Edits to a minibinder against a Stenotrophomonas SPOR domain-containing protein

The site on this SPOR domain-containing protein from Stenotrophomonas posed a mixed chemical problem. Its strands presented tryptophans and smaller nonpolar side chains along with an acidic glutamate, while its loops exposed polar backbone. A binder had to cover the greasy surface without leaving the polar groups buried and unpaired.

The target sequence was: MKASTLPVEHSFPTGTHGTTLVLMVCAGWLWAGLYASPYSATPTELSAATGRTATVRGRQLRIGAGHYSLSQKSLQAARRWLDRQGVTVRDQTLKETA

The starting binder, a helical design of 90 residues, was: SEEELVERMAEMVFPEVEEKMKKKAKERGIPLTKKIKEKIKEKAREVLEIIKLIVKRFYKRLRKVGLKPTLESLVEFALKLLEIFLEELQ

Folding the sequences together gives this model.
Amino acid sequence: MKASTLPVEHSFPTGTHGTTLVLMVCAGWLWAGLYASPYSATPTELSAATGRTATVRGRQLRIGAGHYSLSQKSLQAARRWLDRQGVTVRDQTLKETA
Amino acid sequence: SEEELVERMAEMVFPEVEEKMKKKAKERGIPLTKKIKEKIKEKAREVLEIIKLIVKRFYKRLRKVGLKPTLESLVEFALKLLEIFLEELQ
């Protein structure tokens, strides 16, 4: 009998107009769905990244082809959650150095 | 039942998963040898299993808001997921 291997997901308010970003780790893939409310059945944006990676630039979280703007509070929460799931988070906010 | 509906969706979608993965390999110049075709089929099964898990989660969200999916709606959703997989598998 198969042990429970259900997807692990978490919802993050984006800070914009009540929209919600749902992140899901499923079988080594990172999925992202943007929903107009917590009860919306259909995401307005959907993307995924193989290799379980995410990119941060400023306040944008990029997952595959999807770019999601989050409040700083929700971005920090999402980064912590992603870290707990073993997702590699790359910060591409350019640091200008000599 | 939910399980039956998802399995019927999977049966309908698997040929498309396999064929689109073969097409993607051809577009990248990968010859479709017997060995490569076997690897594509195995990968297609893996992709389909992931699609099934996501579709089951989508089903749960629909049920929570009082919506009931049809077989055709699940197939449409699965094909959207497949397109995302193909774009990300490059």

The binder met the target with its second and third helices, and each trial applied edits chosen by a script to the running best. All structures and outcomes described here were computed from models of the interface, and none was measured.

Trial 1 changed the binder by I to V at position 84, and what followed was a predicted enhancement of binding. On helix 3, isoleucine had touched the target's W31, L46, S47 and A48, and valine kept all but W31. The shorter branched side chain may have fitted more easily against that strand. The edit was carried forward.

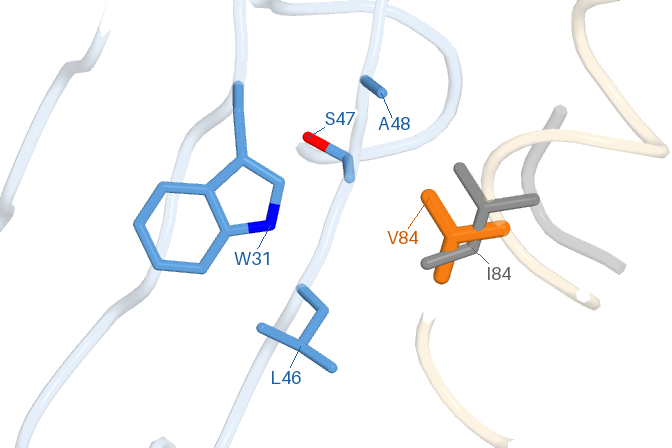
I to V at position 84, with the old side chain in gray, the new one in orange and target residues W31, L46, S47 and A48 in blue. These views use one predicted model apiece and draw its polar contacts as dashes; some don't hold up in repeat predictions, and the text doesn't count them.

Trial 2 combined R to L at position 57, R to K at position 61 and L to P at position 62, a large step backward in predicted binding. On helix 2, the binder's R57 had formed a salt bridge with the target's E9, R61 had met target Y35 and A41, and L62 had also touched A41. The variant could not be placed reliably. Lost charge pairing and a helix-breaking proline were both plausible causes.

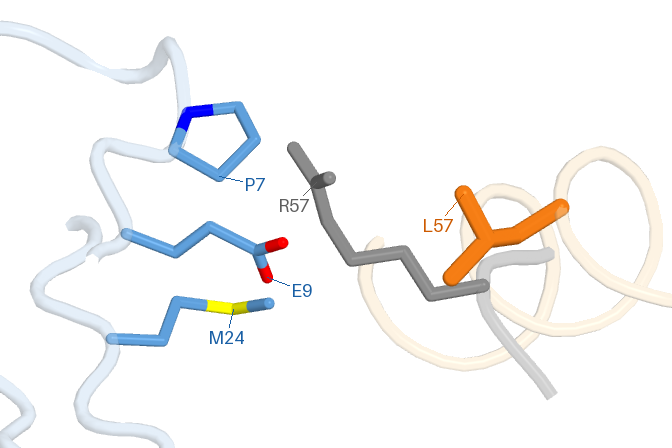
R to L at position 57, with the variant laid onto the earlier pose beside target P7, E9 and M24.

With F to M at position 85 in place in trial 3, predicted binding rose sharply. On helix 3, phenylalanine had lain against the target's W29 and A48, whereas methionine reached both W29 and W31. A flexible nonpolar chain probably followed the tryptophan surfaces better than a rigid ring. The binder's L53 lost touch with target P7, and the edit joined V84 in the running best.

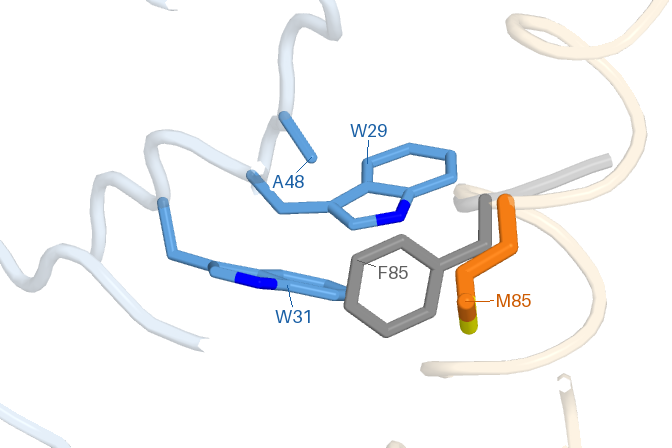
F to M at position 85, with target W29, W31 and A48.

In trial 4, the modeled complex suggested that P to E at position 31 did not appreciably change binding. Neither residue at this binder loop position made lasting contact with the target, and the proline stayed.

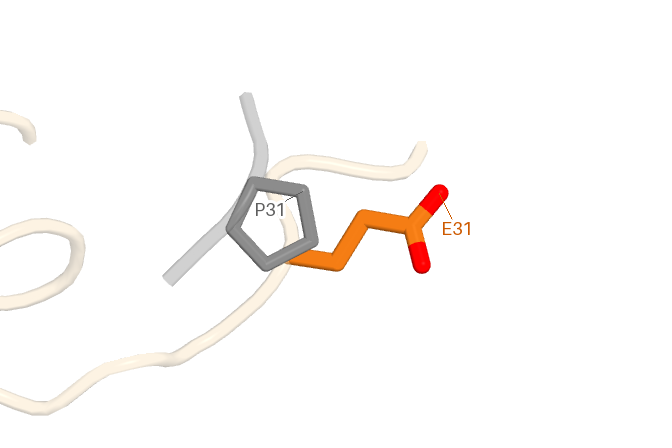
P to E at position 31, with no target residue near enough to draw.

Trial 5 set I to K at position 54, F to W at position 58 and L to K at position 89 against the running best, and the computed outcome was strongly negative for binding. The binder's I54 had rested on target M24 and W31, F58 had grazed target A41 and T42, and L89 had met target W29. No trustworthy arrangement emerged for the variant. Burying a charge at position 54 was a likely cost, though it was never tested alone.

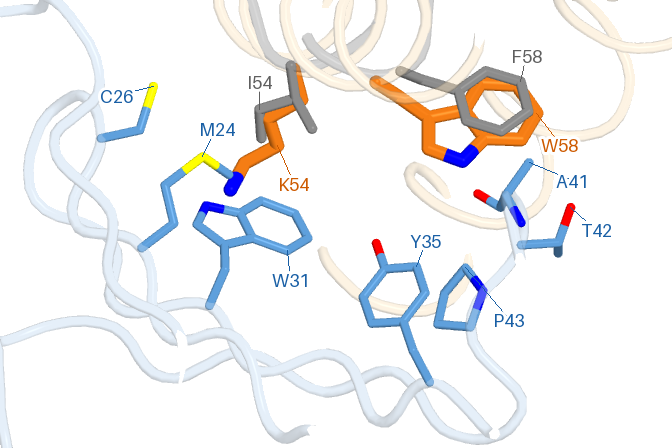
F to W at position 58 and I to K at position 54, laid onto the earlier pose near target M24, W31, A41 and T42.

Trial 6 changed the binder by R to Y at position 57, V to I at position 84 and M to V at position 85, and severe impairment of predicted binding followed. Tyrosine touched the target's E9 and M24 but could not form the salt bridge. Positions 84 and 85 kept their partners, though perhaps with a poorer fit. The blame could not be divided among the edits.

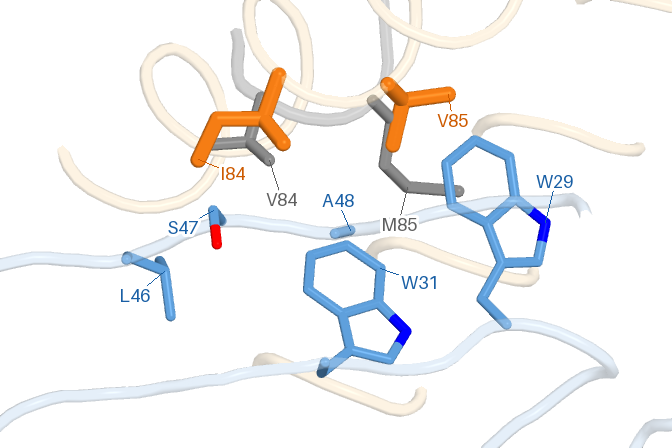
V to I at position 84 and M to V at position 85, with target W29, W31, L46, S47 and A48.

In terms of predicted binding, M to I at position 12 in trial 7 was neither a gain nor a loss. This helix 1 position did not steadily engage the target with either side chain, and the edit was dropped.

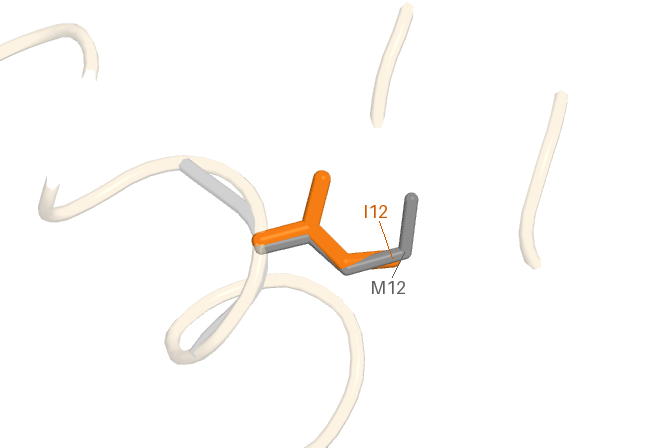
M to I at position 12, with no target residue close enough to show.

With I to V at position 54, R to P at position 61 and L to P at position 89 in trial 8, predicted binding fell steeply. Valine kept the target's M24 and W31 and added C26. The binder's P61 lost arginine's contacts, including a hydrogen bond to the backbone of target S40, while P89 left target W29 and only brushed T50. The prolines may also have distorted their helices.

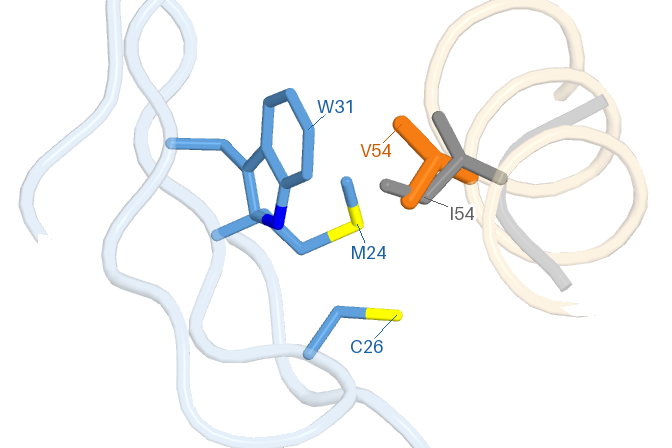
I to V at position 54, with target M24, C26 and W31.

In trial 9, the model suggested that L to G at position 89 left binding about the same. Glycine gave up leucine's contact with the target's W29, implying that this contact at the end of helix 3 contributed little. Leucine was retained.

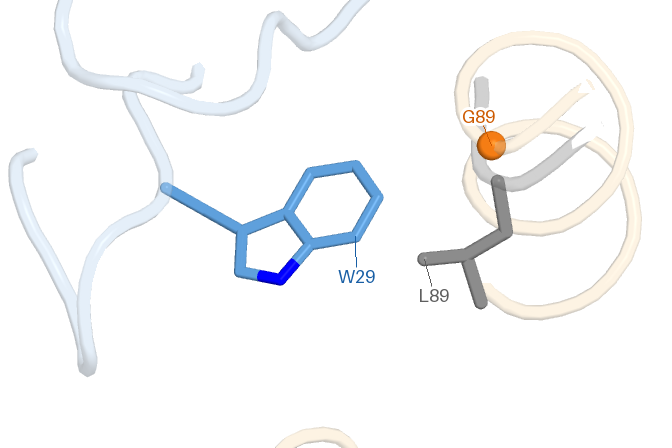
L to G at position 89, with target W29.

Trial 10 made R to F at position 61, V to F at position 65 and M to W at position 85, with a strongly negative computed outcome for binding. The binder's F61 touched target S11, T20, V22 and Y35 but lacked the hydrogen bond to S40. Its F65 lost target Y39, while W85 still met the target's tryptophans. Added aromatic bulk apparently did not replace what was lost.

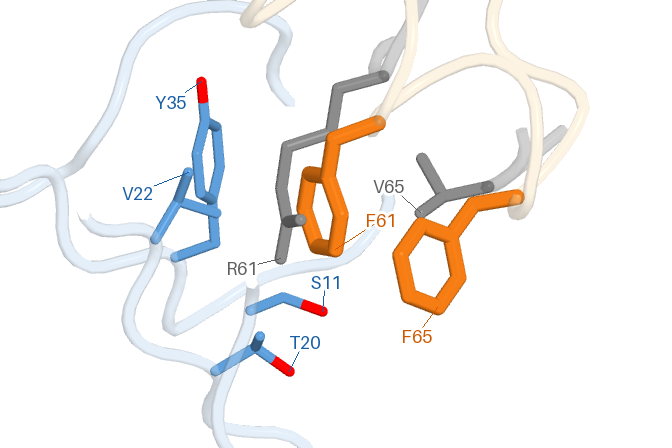
R to F at position 61 and V to F at position 65, with the old binder laid onto the new pose near target S11, T20, V22 and Y35.

Trial 11 changed the binder by F to Y at position 58, with no net effect on predicted binding. Phenylalanine had only skimmed the target's A41 and T42, whereas tyrosine settled against them and hydrogen-bonded to T42. The new bond may only have repaid the cost of taking the hydroxyl out of water. The edit was not kept.

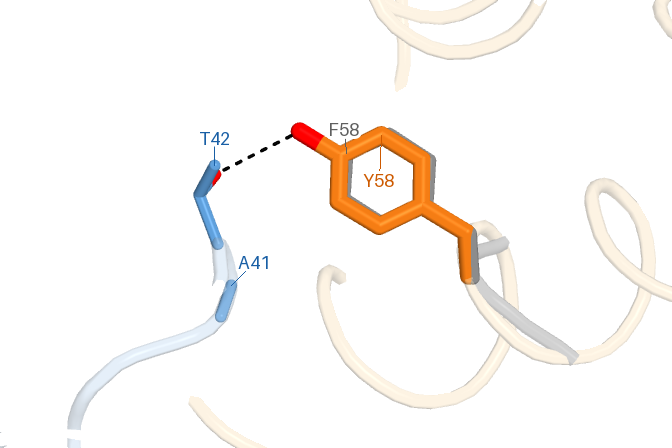
F to Y at position 58, with target A41 and T42.

Trial 12 combined R to K at position 57, L to V at position 62 and V to W at position 65, a large step backward in predicted binding. Lysine, despite its positive charge, lost the salt bridge to the target's E9 and lay against P7 and M24. Valine kept target A41, and tryptophan met target P38 instead of Y39. Arginine's reach may have mattered, but the combination left that open.

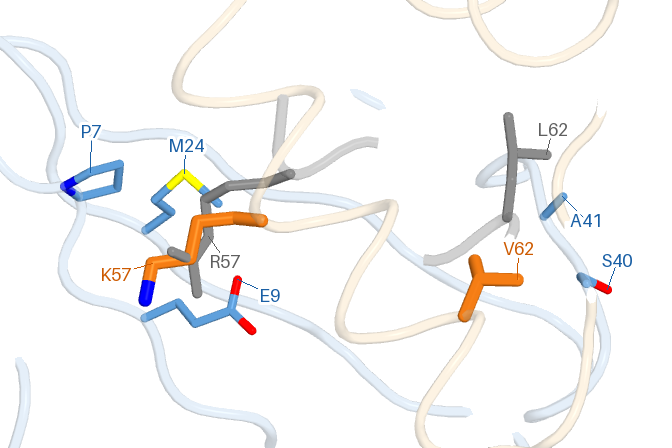
R to K at position 57 and L to V at position 62, with target P7, E9, M24, S40 and A41.

With R to T at position 61 in trial 13, predicted binding fell sharply. Arginine had lain along the target's Y35 and A41 and hydrogen-bonded to the S40 backbone, while threonine made only glancing contact with target E9, S11 and V22. This lone edit suggested that a short polar side chain could not reach the loop.

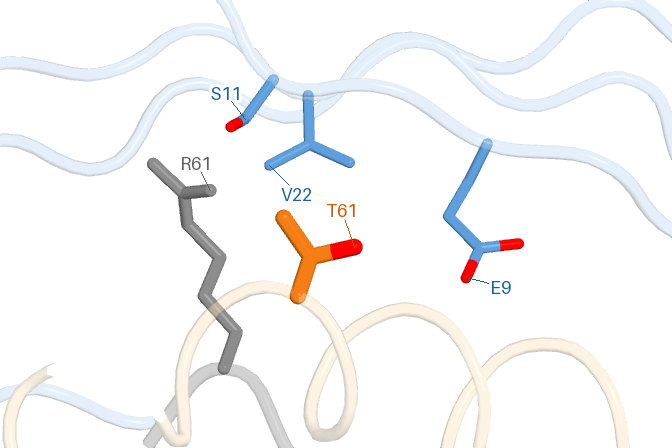
R to T at position 61, with the old binder laid onto the new pose near target E9, S11 and V22.

In trial 14, the modeled complex suggested that L to I at position 89 made little difference to binding. Both side chains touched the target's W29, and the position again appeared tolerant. The running best stood.

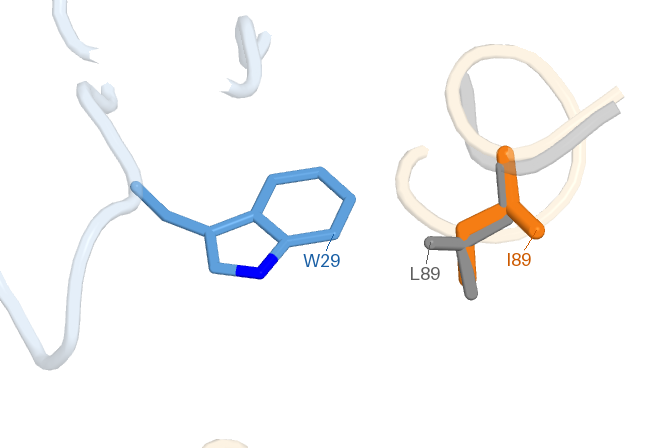
L to I at position 89, with target W29.

Trial 15 compared R to I at position 61 with the running best, and the computed outcome was strongly negative for binding. Isoleucine met the target's E9 and V22 in place of Y35, S40 and A41. The binder shifted, its V65 losing target Y39 and its E88 losing target A49. Arginine therefore seemed to help hold the whole binder in position.

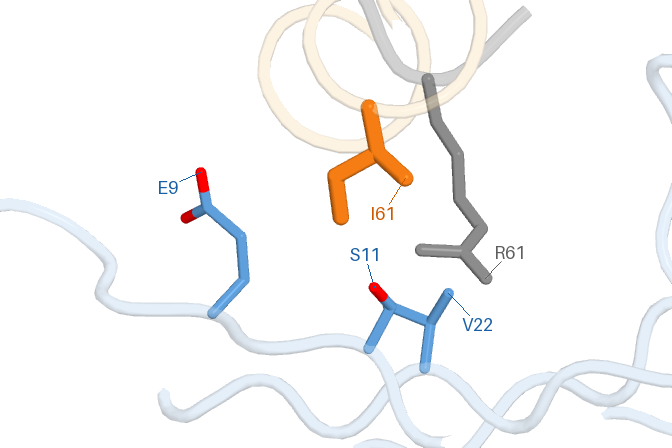
R to I at position 61, with the old binder laid onto the new pose near target E9, S11 and V22.

Trial 16 changed the binder by I to F at position 50, and predicted binding was impaired. On helix 2, isoleucine had touched the target's A27, whereas phenylalanine reached C26, W29 and W31. The binder's L81 and M85 both lost target W31, so the ring probably gained its contacts by displacing helix 3. A new hydrogen bond from binder R57 to target Y35 did not appear to compensate.

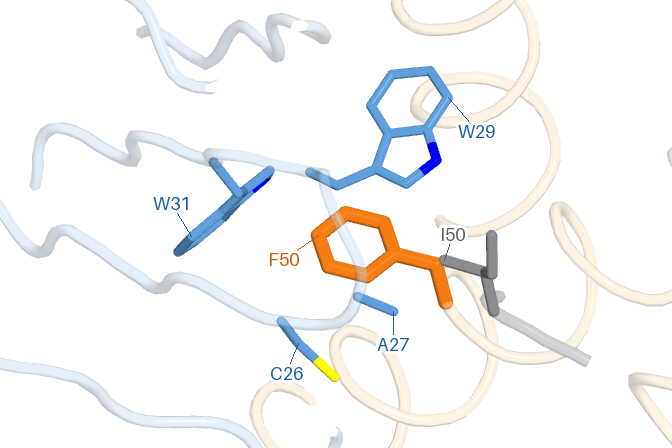
I to F at position 50, with target C26, A27, W29 and W31.

In terms of predicted binding, E to K at position 88 in trial 17 was a large step backward. On helix 3, glutamate had rested against the target's W29, A48 and A49, while lysine touched W29 and T50. The binder's L53, R61 and V84 also lost contacts, hinting at a wider disturbance. Glutamate had shown no salt bridge to the target, so the contacts did not fully explain the size of the loss.

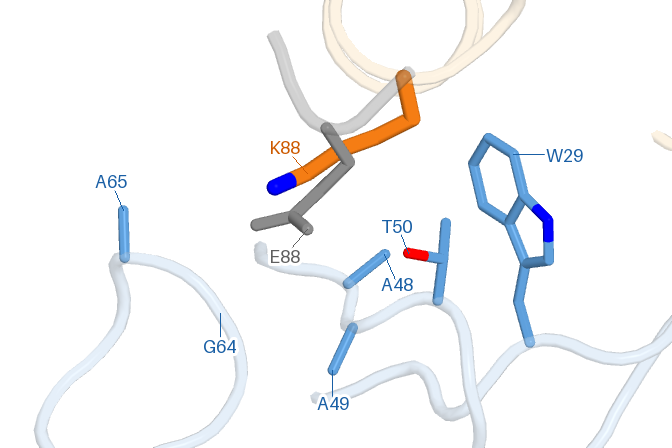
E to K at position 88, with target W29, A48, A49 and T50.

In trial 18, the model suggested that R to V at position 57 loosened binding. Valine kept the target's P7 and picked up M24 but lost E9, and the binder's R61 slipped off target A41. Nonpolar contact was apparently a poor substitute for the salt bridge.

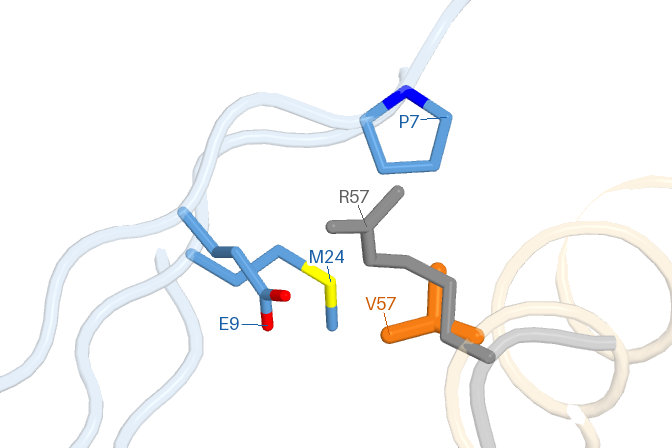
R to V at position 57, with target P7, E9 and M24.

Trial 19 set R to M at position 28, S to A at position 73 and K to R at position 80 against the running best, and the computed outcome was positive for binding. Positions 28 and 73, on helices 1 and 3, had no persistent target contact before or after. Lysine 80 had none either, but arginine there lay against the target's P43 and L46 and hydrogen-bonded to the P43 backbone. Elsewhere, binder R57 gained a hydrogen bond to the backbone of target P7, F58 settled on target T42, and L62 left target A41. The binder's R80 was the likeliest contributor, although no variant isolated it. All three edits were carried forward.

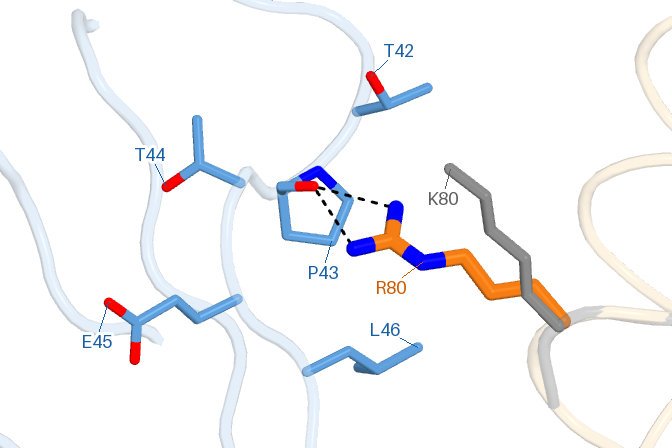
K to R at position 80, with target T42, P43, T44, E45 and L46.

The design from trial 19 was the overall best, differing from the start by M28, A73, R80, V84 and M85. Its predicted binding was far better than that of the starting design, and its interface was modeled with confidence.

Its sequence was: SEEELVERMAEMVFPEVEEKMKKKAKEMGIPLTKKIKEKIKEKAREVLEIIKLIVKRFYKRLRKVGLKPTLEALVEFALRLLEVMLEELQ

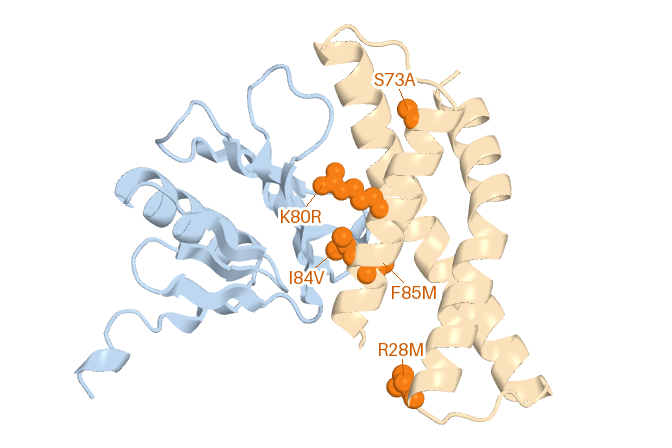
The whole final complex, with the target in pale blue, the binder in pale orange and the side chains that differ from the start as orange spheres.

Overall, the predictions favored moderately sized nonpolar side chains over the target's strands: methionine at binder position 85 against target W29 and W31, valine at 84 along target L46 to A48, and the retained isoleucines at 50 and 54. Around that patch they favored arginines with polar partners, at 57 for the salt bridge to target E9, at 61 for the backbone of target S40, and probably at 80 for the backbone of target P43. Glutamate was strongly preferred to lysine at 88. Binder positions 12, 31, 58 and 89 tolerated the single edits tried there without benefit.

The predictions disfavored shorter side chains at 57 or 61, a charge reversal at 88 and an aromatic ring at 50. On the weaker evidence of combined edits, they also disfavored prolines in the contacting helices, a charge at 54 and large aromatics at 65 or 85.